Binder variants against ribosomal protein uS15

The starting design is a 92-residue helical minibinder with no reliably predicted position on its target, small ribosomal subunit protein uS15. All structures and binding outcomes here are computed, and none comes from an experiment.

Target sequence: MITQEEQQKIIDRFGNGPNDTGTPEVQIAIFTKRIEHLTEHLEDHPNDNSTRQGLLDLVGKRRRLLNYLQENEIERYRTIRDELELRK

Starting binder: SKEFEKLLNEFLSVKDVDSASPEGVKKYVKFLISKEMKKMIKKFEDMLEAQRFAKLVEKLKKAEKNGASEKEIKKAIARILIILKVVIKDSI

This is the structural model for those sequences.
Amino acid sequence: MITQEEQQKIIDRFGNGPNDTGTPEVQIAIFTKRIEHLTEHLEDHPNDNSTRQGLLDLVGKRRRLLNYLQENEIERYRTIRDELELRK
Amino acid sequence: SKEFEKLLNEFLSVKDVDSASPEGVKKYVKFLISKEMKKMIKKFEDMLEAQRFAKLVEKLKKAEKNGASEKEIKKAIARILIILKVVIKDSI
Repeated sequence: MITQEEQQKIIDRFGNGPNDTGTPEVQIAIFTKRIEHLTEHLEDHPNDNSTRQGLLDLVGKRRRLLNYLQENEIERYRTIRDELELRK
Repeated sequence: SKEFEKLLNEFLSVKDVDSASPEGVKKYVKFLISKEMKKMIKKFEDMLEAQRFAKLVEKLKKAEKNGASEKEIKKAIARILIILKVVIKDSI
């Protein structure tokens, strides 16, 4: 899934300190990597229902954080959207 | 458009494409290649997942035109269902 090394790179890039997993940008980035991995898995295993539900749960969690930033911290929203290429 | 939304909700509720009847498979192919579907997906054209959806629909069209087996068609539909769920979930 996501490696400790990938997670640390995300924390280093978006966090406010070396162990910061609570910042919305960090969480959005972690969710985005997990969504990518699960989507790739499901291309080969399309009837894996538990993985599909997990994927959709992550998409929903990420959307709620993105909506929070969009409503309250518009420049942070635009930055993370662009950094993670969530829109072209 | 009310018929399209009803069929969309039905399709999104499918739990196992492999168990669909031959009639159900034909219905889903028509639904996925429809102008209404293309119009809906165009609203999200800046999303990477919507671009993946468009590619998968083109592969489905080619597979059906070339006489692909029902098993191959069901596999294509299942892949499309996953991506469509992501597009819709992330659009709300």

Each candidate is built on the best design so far, called the reference, and compared with it. All changes are in the binder.

1. D90E lengthens an acidic side chain in helix 5, where Asp90 has no assignable partners. The candidate scores below the starting design, which remains the reference. Its placement is also uncertain, so contacts cannot explain the drop.

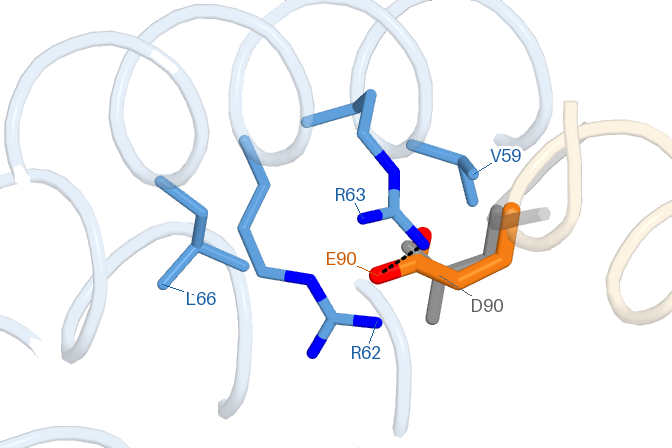
D90E, with the old side chain gray, the new one orange, and target Val59, Arg62, Arg63 and Leu66 blue. Throughout, dashed lines are the polar contacts of just the one model drawn; the text goes by what most predictions agree on, which may be fewer bonds.

2. I92Q makes the binder's terminal residue polar, with Ile92's contacts unknown. Predicted binding is far tighter, and this becomes the reference. Gln92 only grazes target Arg63 and Asn67, too little to explain the gain, though removing an exposed hydrophobic group may help.

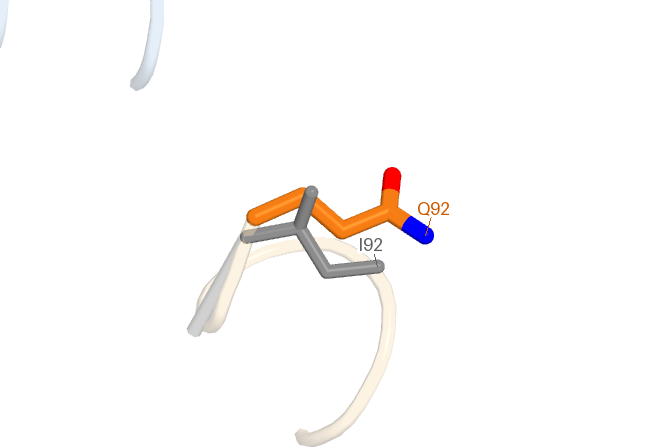
I92Q, with no target residue near enough to be drawn.

3. R52F puts a phenyl ring in helix 4, where binder Arg52 forms a salt bridge with target Glu43. The candidate scores far below the reference and is dropped. The binder can no longer be placed reliably, suggesting that the charge pair helps locate it.

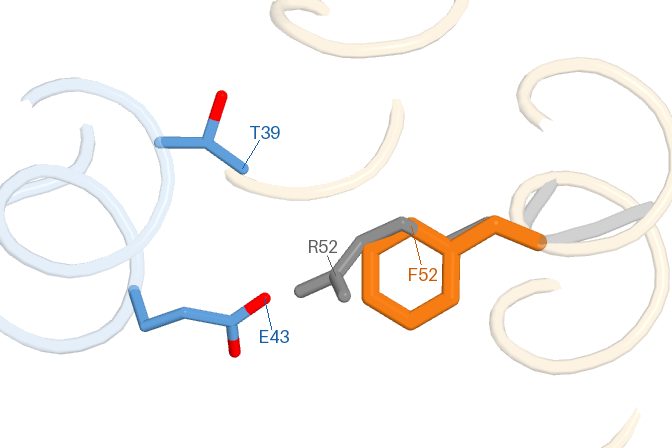
R52F laid onto the earlier design's pose, beside target Thr39 and Glu43.

4. K85Q neutralizes Lys85 in helix 5, which rests against target Leu56 and near target Arg52. This candidate is predicted to bind far more tightly and takes over as the reference. Gln85 keeps the Leu56 contact and hydrogen-bonds to that arginine, probably turning repulsion between positive charges into attraction.

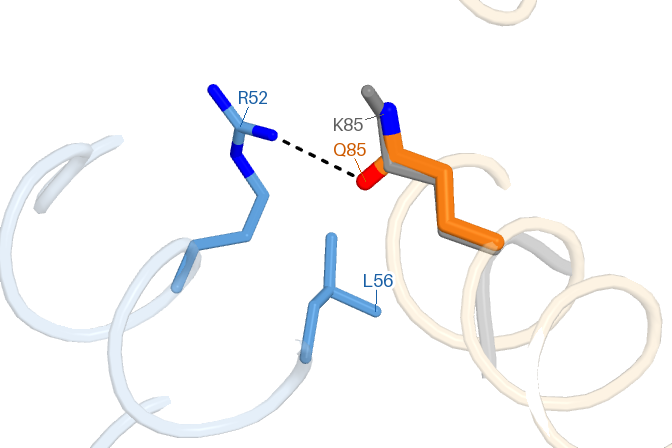
K85Q beside target Arg52 and Leu56.

5. K15L and D90L introduce two leucines. Loop residue Lys15 makes a backbone hydrogen bond to target Asn49 and lies near the like-charged target Arg52. Asp90 touches target Val59, forms salt bridges with Arg62 and Arg63, and makes a backbone hydrogen bond to Arg63. The pair scores far below the reference and is discarded. No dependable placement remains; losing the salt bridges is a plausible cause, but the two changes cannot be separated.

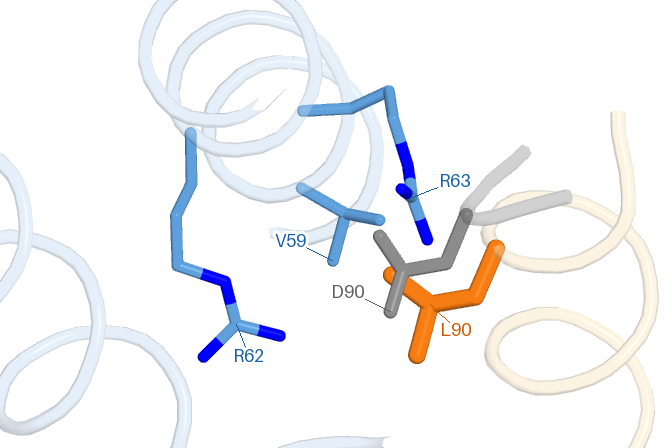
D90L beside target Val59, Arg62 and Arg63.

6. D90S substitutes a small, neutral side chain for the aspartate paired with target Arg62 and Arg63. Binding is predicted to be far weaker, so Asp90 stays. Ser90 retains only the backbone hydrogen bond to Arg63, which apparently cannot make up for the salt bridges and Val59 packing.

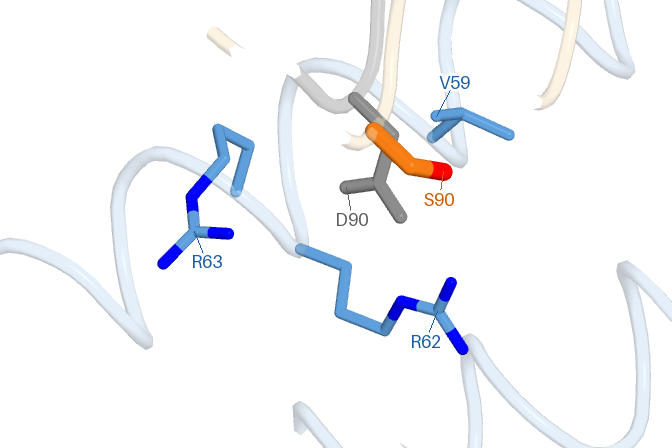
D90S beside target Val59, Arg62 and Arg63.

7. D18N and D90S neutralize both the arginine-paired Asp90 and loop residue Asp18, which hydrogen-bonds to target Asn47. The result falls far below the reference, and neither is kept. Asn18 merely brushes Asn47, as Ser90 does Val59 and both arginines. Binder Leu48 gains contact with target Glu85, while binder Ile82 loses target Arg52. D90S alone is already costly, so the effect of D18N is unclear.

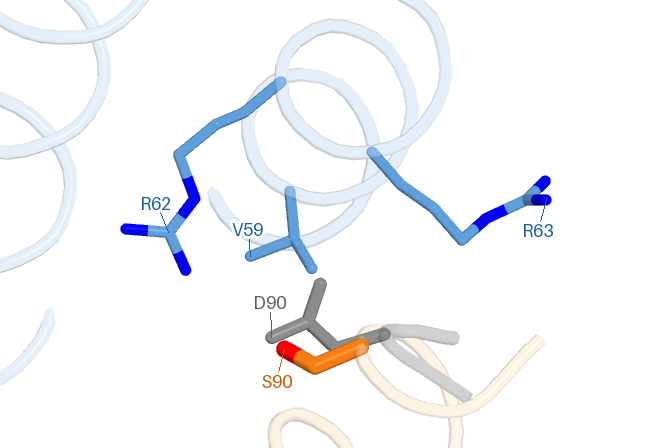
D90S in the paired change, with target Val59, Arg62 and Arg63.

8. R52Y and D90R replace the binder's salt-bridge partners for target Glu43 and for target Arg62 and Arg63, respectively. The candidate is predicted to bind far more weakly, and the reference stands. Its position is unresolved. Lost charge pairs and an arginine facing other arginines could both contribute.

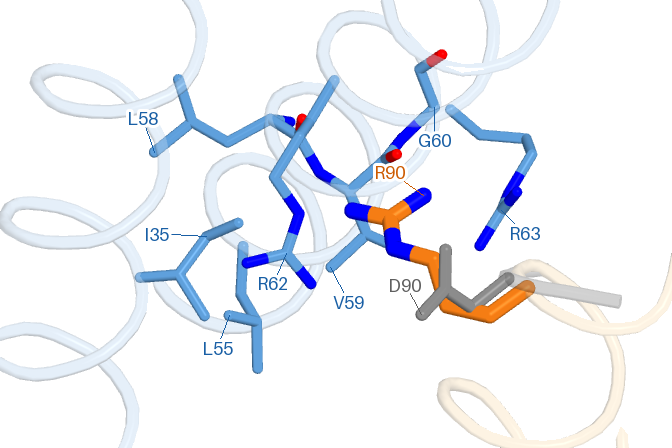
D90R laid onto the earlier design's pose, with target residues including Val59, Arg62 and Arg63.

9. A78K places a long, charged side chain in helix 5 where Ala78 sits against target Pro46. It scores below the reference and is set aside. Lys78 touches Pro46 and Asn47 and hydrogen-bonds to the latter, but binder Lys15 loses its backbone hydrogen bond to target Asn49. The added bulk may disturb the neighboring binder loop.

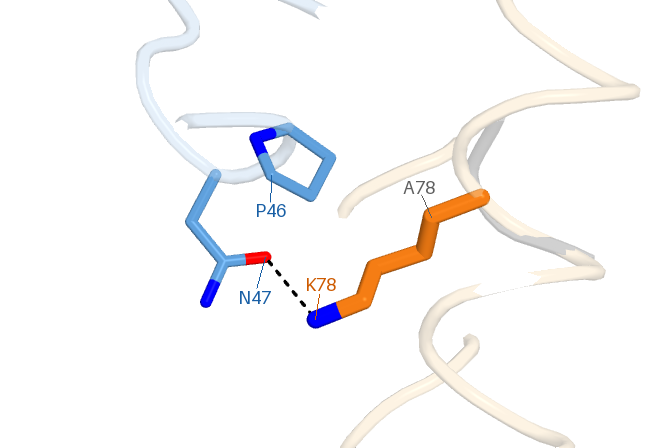
A78K beside target Pro46 and Asn47.

10. D90F exchanges the aspartate at target Val59, Arg62 and Arg63 for an aromatic ring. Predicted binding is far weaker, leaving the reference in place. Phe90 lies against target Leu56, Val59, Gly60 and Arg63, and the binder shifts. Binder Glu49 now pairs with Arg62, and binder Arg52 meets the like-charged target Lys88. Binder Lys15, Asp18 and Asp46 lose their bonds to target Asn49, Asn47 and Arg87, respectively. The new packing seems a poor trade for these polar contacts and Asp90's salt bridges.

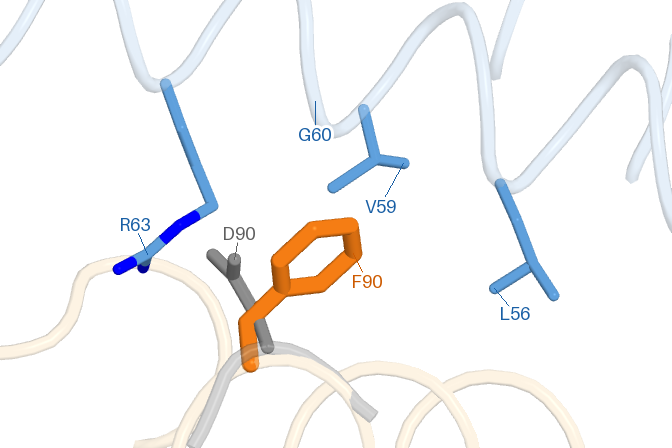
D90F, with the old binder laid onto the new pose, beside target Leu56, Val59, Gly60 and Arg63.

11. Q51D and K89I alter Gln51 in helix 4, which touches target Lys88, and Lys89 in helix 5, which lies across target Leu56, Val59 and Gly60. The candidate scores above the reference and replaces it. Asp51 has no lasting target contact, while Ile89 covers Leu56 and Val59. In the binder loop, Lys15 gains a backbone hydrogen bond to target Arg52, Asp16 hydrogen-bonds to Asn49, and Asp18 settles against Asn47. Isoleucine plausibly suits a hydrophobic patch flanked by arginines better than lysine does, but neither change is tested alone.

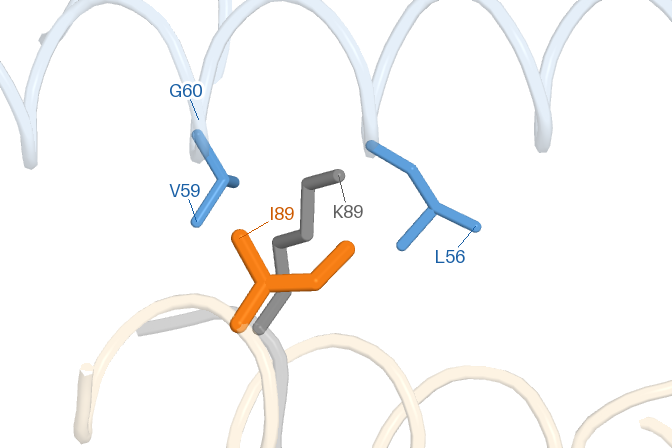
K89I beside target Leu56, Val59 and Gly60.

12. K75F replaces a helix 5 lysine that scarcely reaches target Pro46 and Asn47. Predicted binding is about the same, and the reference is retained. Phe75 contacts target Asp44 and Pro46, and binder Arg79 gains a salt bridge with Asp44. Losing the hydrogen bond from binder Asp16 to target Asn49 may offset these gains.

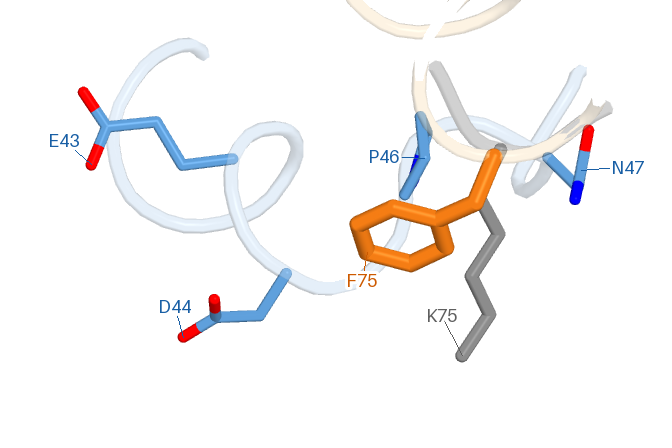
K75F beside target Glu43, Asp44, Pro46 and Asn47.

13. E45D and K75Y change two marginal contacts: loop residue Glu45 near target Lys88, and Lys75 near target Pro46 and Asn47. The pair scores about level with the reference and is not adopted. Asp45 makes a backbone hydrogen bond to Lys88, while Tyr75 rests on Pro46 and hydrogen-bonds to the backbone of target Asp44. Binder Asp18 loses its packing against Asn47, perhaps cancelling any benefit.

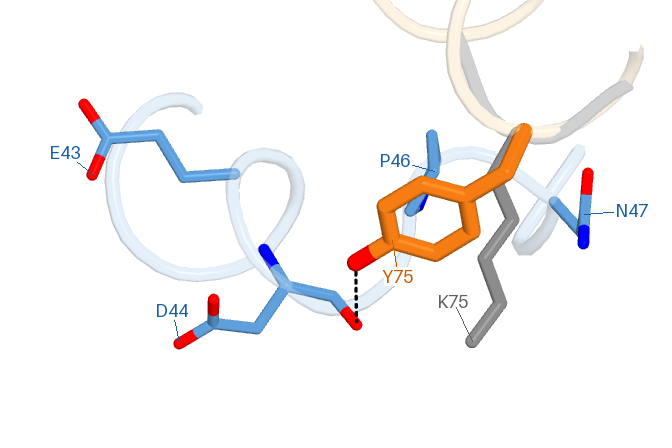
K75Y beside target Glu43, Asp44, Pro46 and Asn47.

14. D90F and Q92F put rings in place of the arginine-paired Asp90 and of Gln92, which now makes a backbone hydrogen bond to target Asn67. The candidate is predicted to bind far more weakly and is dropped. Phe90 only skims target Arg62 and Arg63. Binder Phe92 and Ile89 make backbone hydrogen bonds to Arg63, and Asp18 loses its packing against target Asn47. The missing salt bridges probably suffice to explain the result, leaving the role of Q92F unknown.

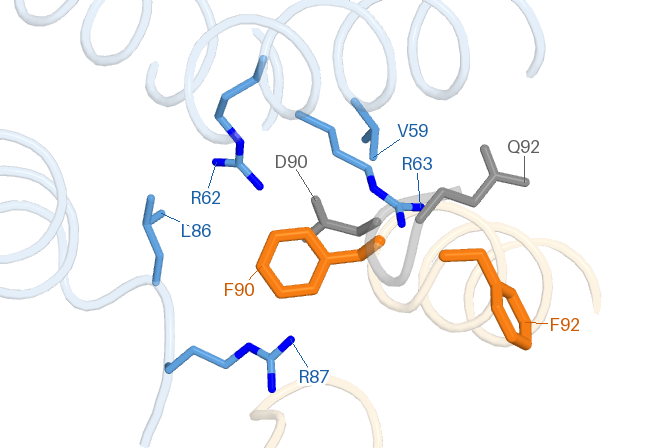
D90F and Q92F beside target Val59, Arg62, Arg63, Leu86 and Arg87.

15. D46Y changes a loop residue whose backbone hydrogen-bonds to the backbone of target Lys88. Predicted binding hardly moves, so Asp46 stays. Tyr46 makes the same bond, consistent with a contact that depends little on the side chain.

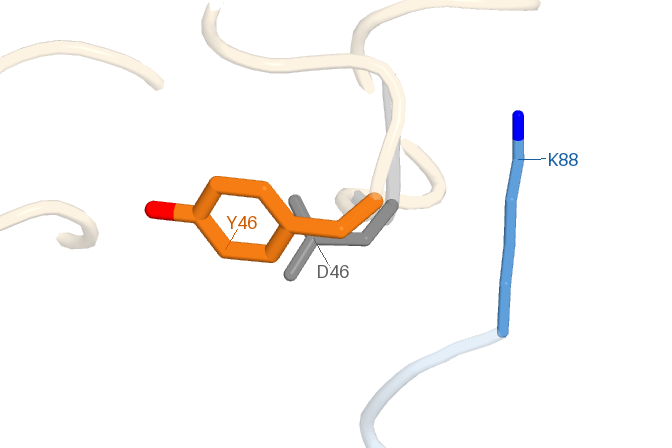
D46Y beside target Lys88.

16. I82R adds a charge in helix 5, where Ile82 nestles against target Leu42, Pro46 and Arg52. The candidate roughly ties with the reference, which is kept. Arg82 contacts target Leu42, Arg52 and Leu55 and forms a salt bridge with Glu43. That gain may be balanced by the lost Pro46 contact and by binder Val86 leaving Leu55.

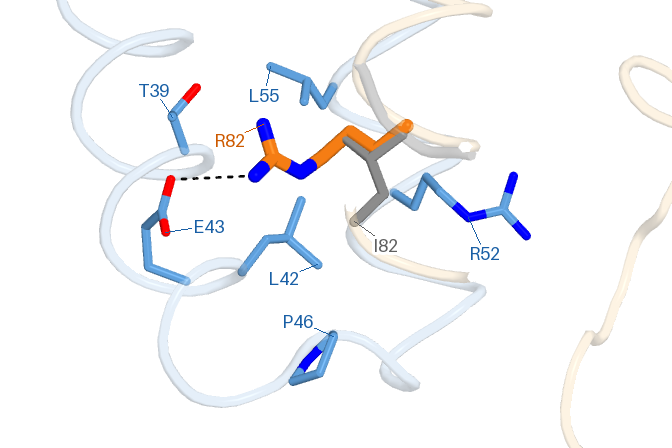
I82R beside target Thr39, Leu42, Glu43, Pro46, Arg52 and Leu55.

The best design is candidate 11, carrying Q51D, K85Q, K89I and I92Q. It scores far above the start and has a confidently predicted interface.

Final binder: SKEFEKLLNEFLSVKDVDSASPEGVKKYVKFLISKEMKKMIKKFEDMLEADRFAKLVEKLKKAEKNGASEKEIKKAIARILIILQVVIIDSQ

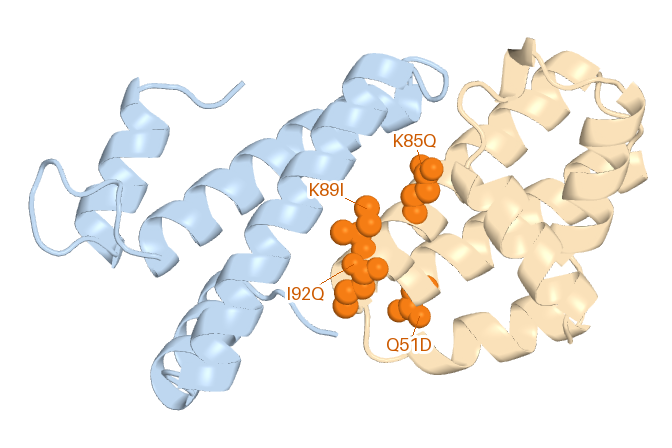
The final complex, with the target pale blue, the binder pale orange and side chains that differ from the start as orange spheres.

The predictions favor a binder that lays helix 5 along the target's hydrophobic surface and complements the surrounding charges. Binder Ala78 and Arg79 meet target Pro46, Ile82 meets Leu42, and Val86 and Ile89 cover Leu55, Leu56 and Val59. The clearest preference is for aspartate at binder position 90, facing target Arg62 and Arg63: every candidate replacing it scores lower, even with glutamate. Binder position 52 favors arginine opposite target Glu43, position 85 a neutral hydrogen-bonding side chain beside target Arg52, and position 92 glutamine over isoleucine.

The predictions also favor preserving the bonds from binder Lys15, Asp16 and Asp18 to target Asn47 and Asn49. Binder positions 45, 46, 75 and 82 tolerate the changes tried without benefiting. The choices to avoid are lysine at 78 or 85, an aromatic ring at 52, and a neutral or positive side chain at 90.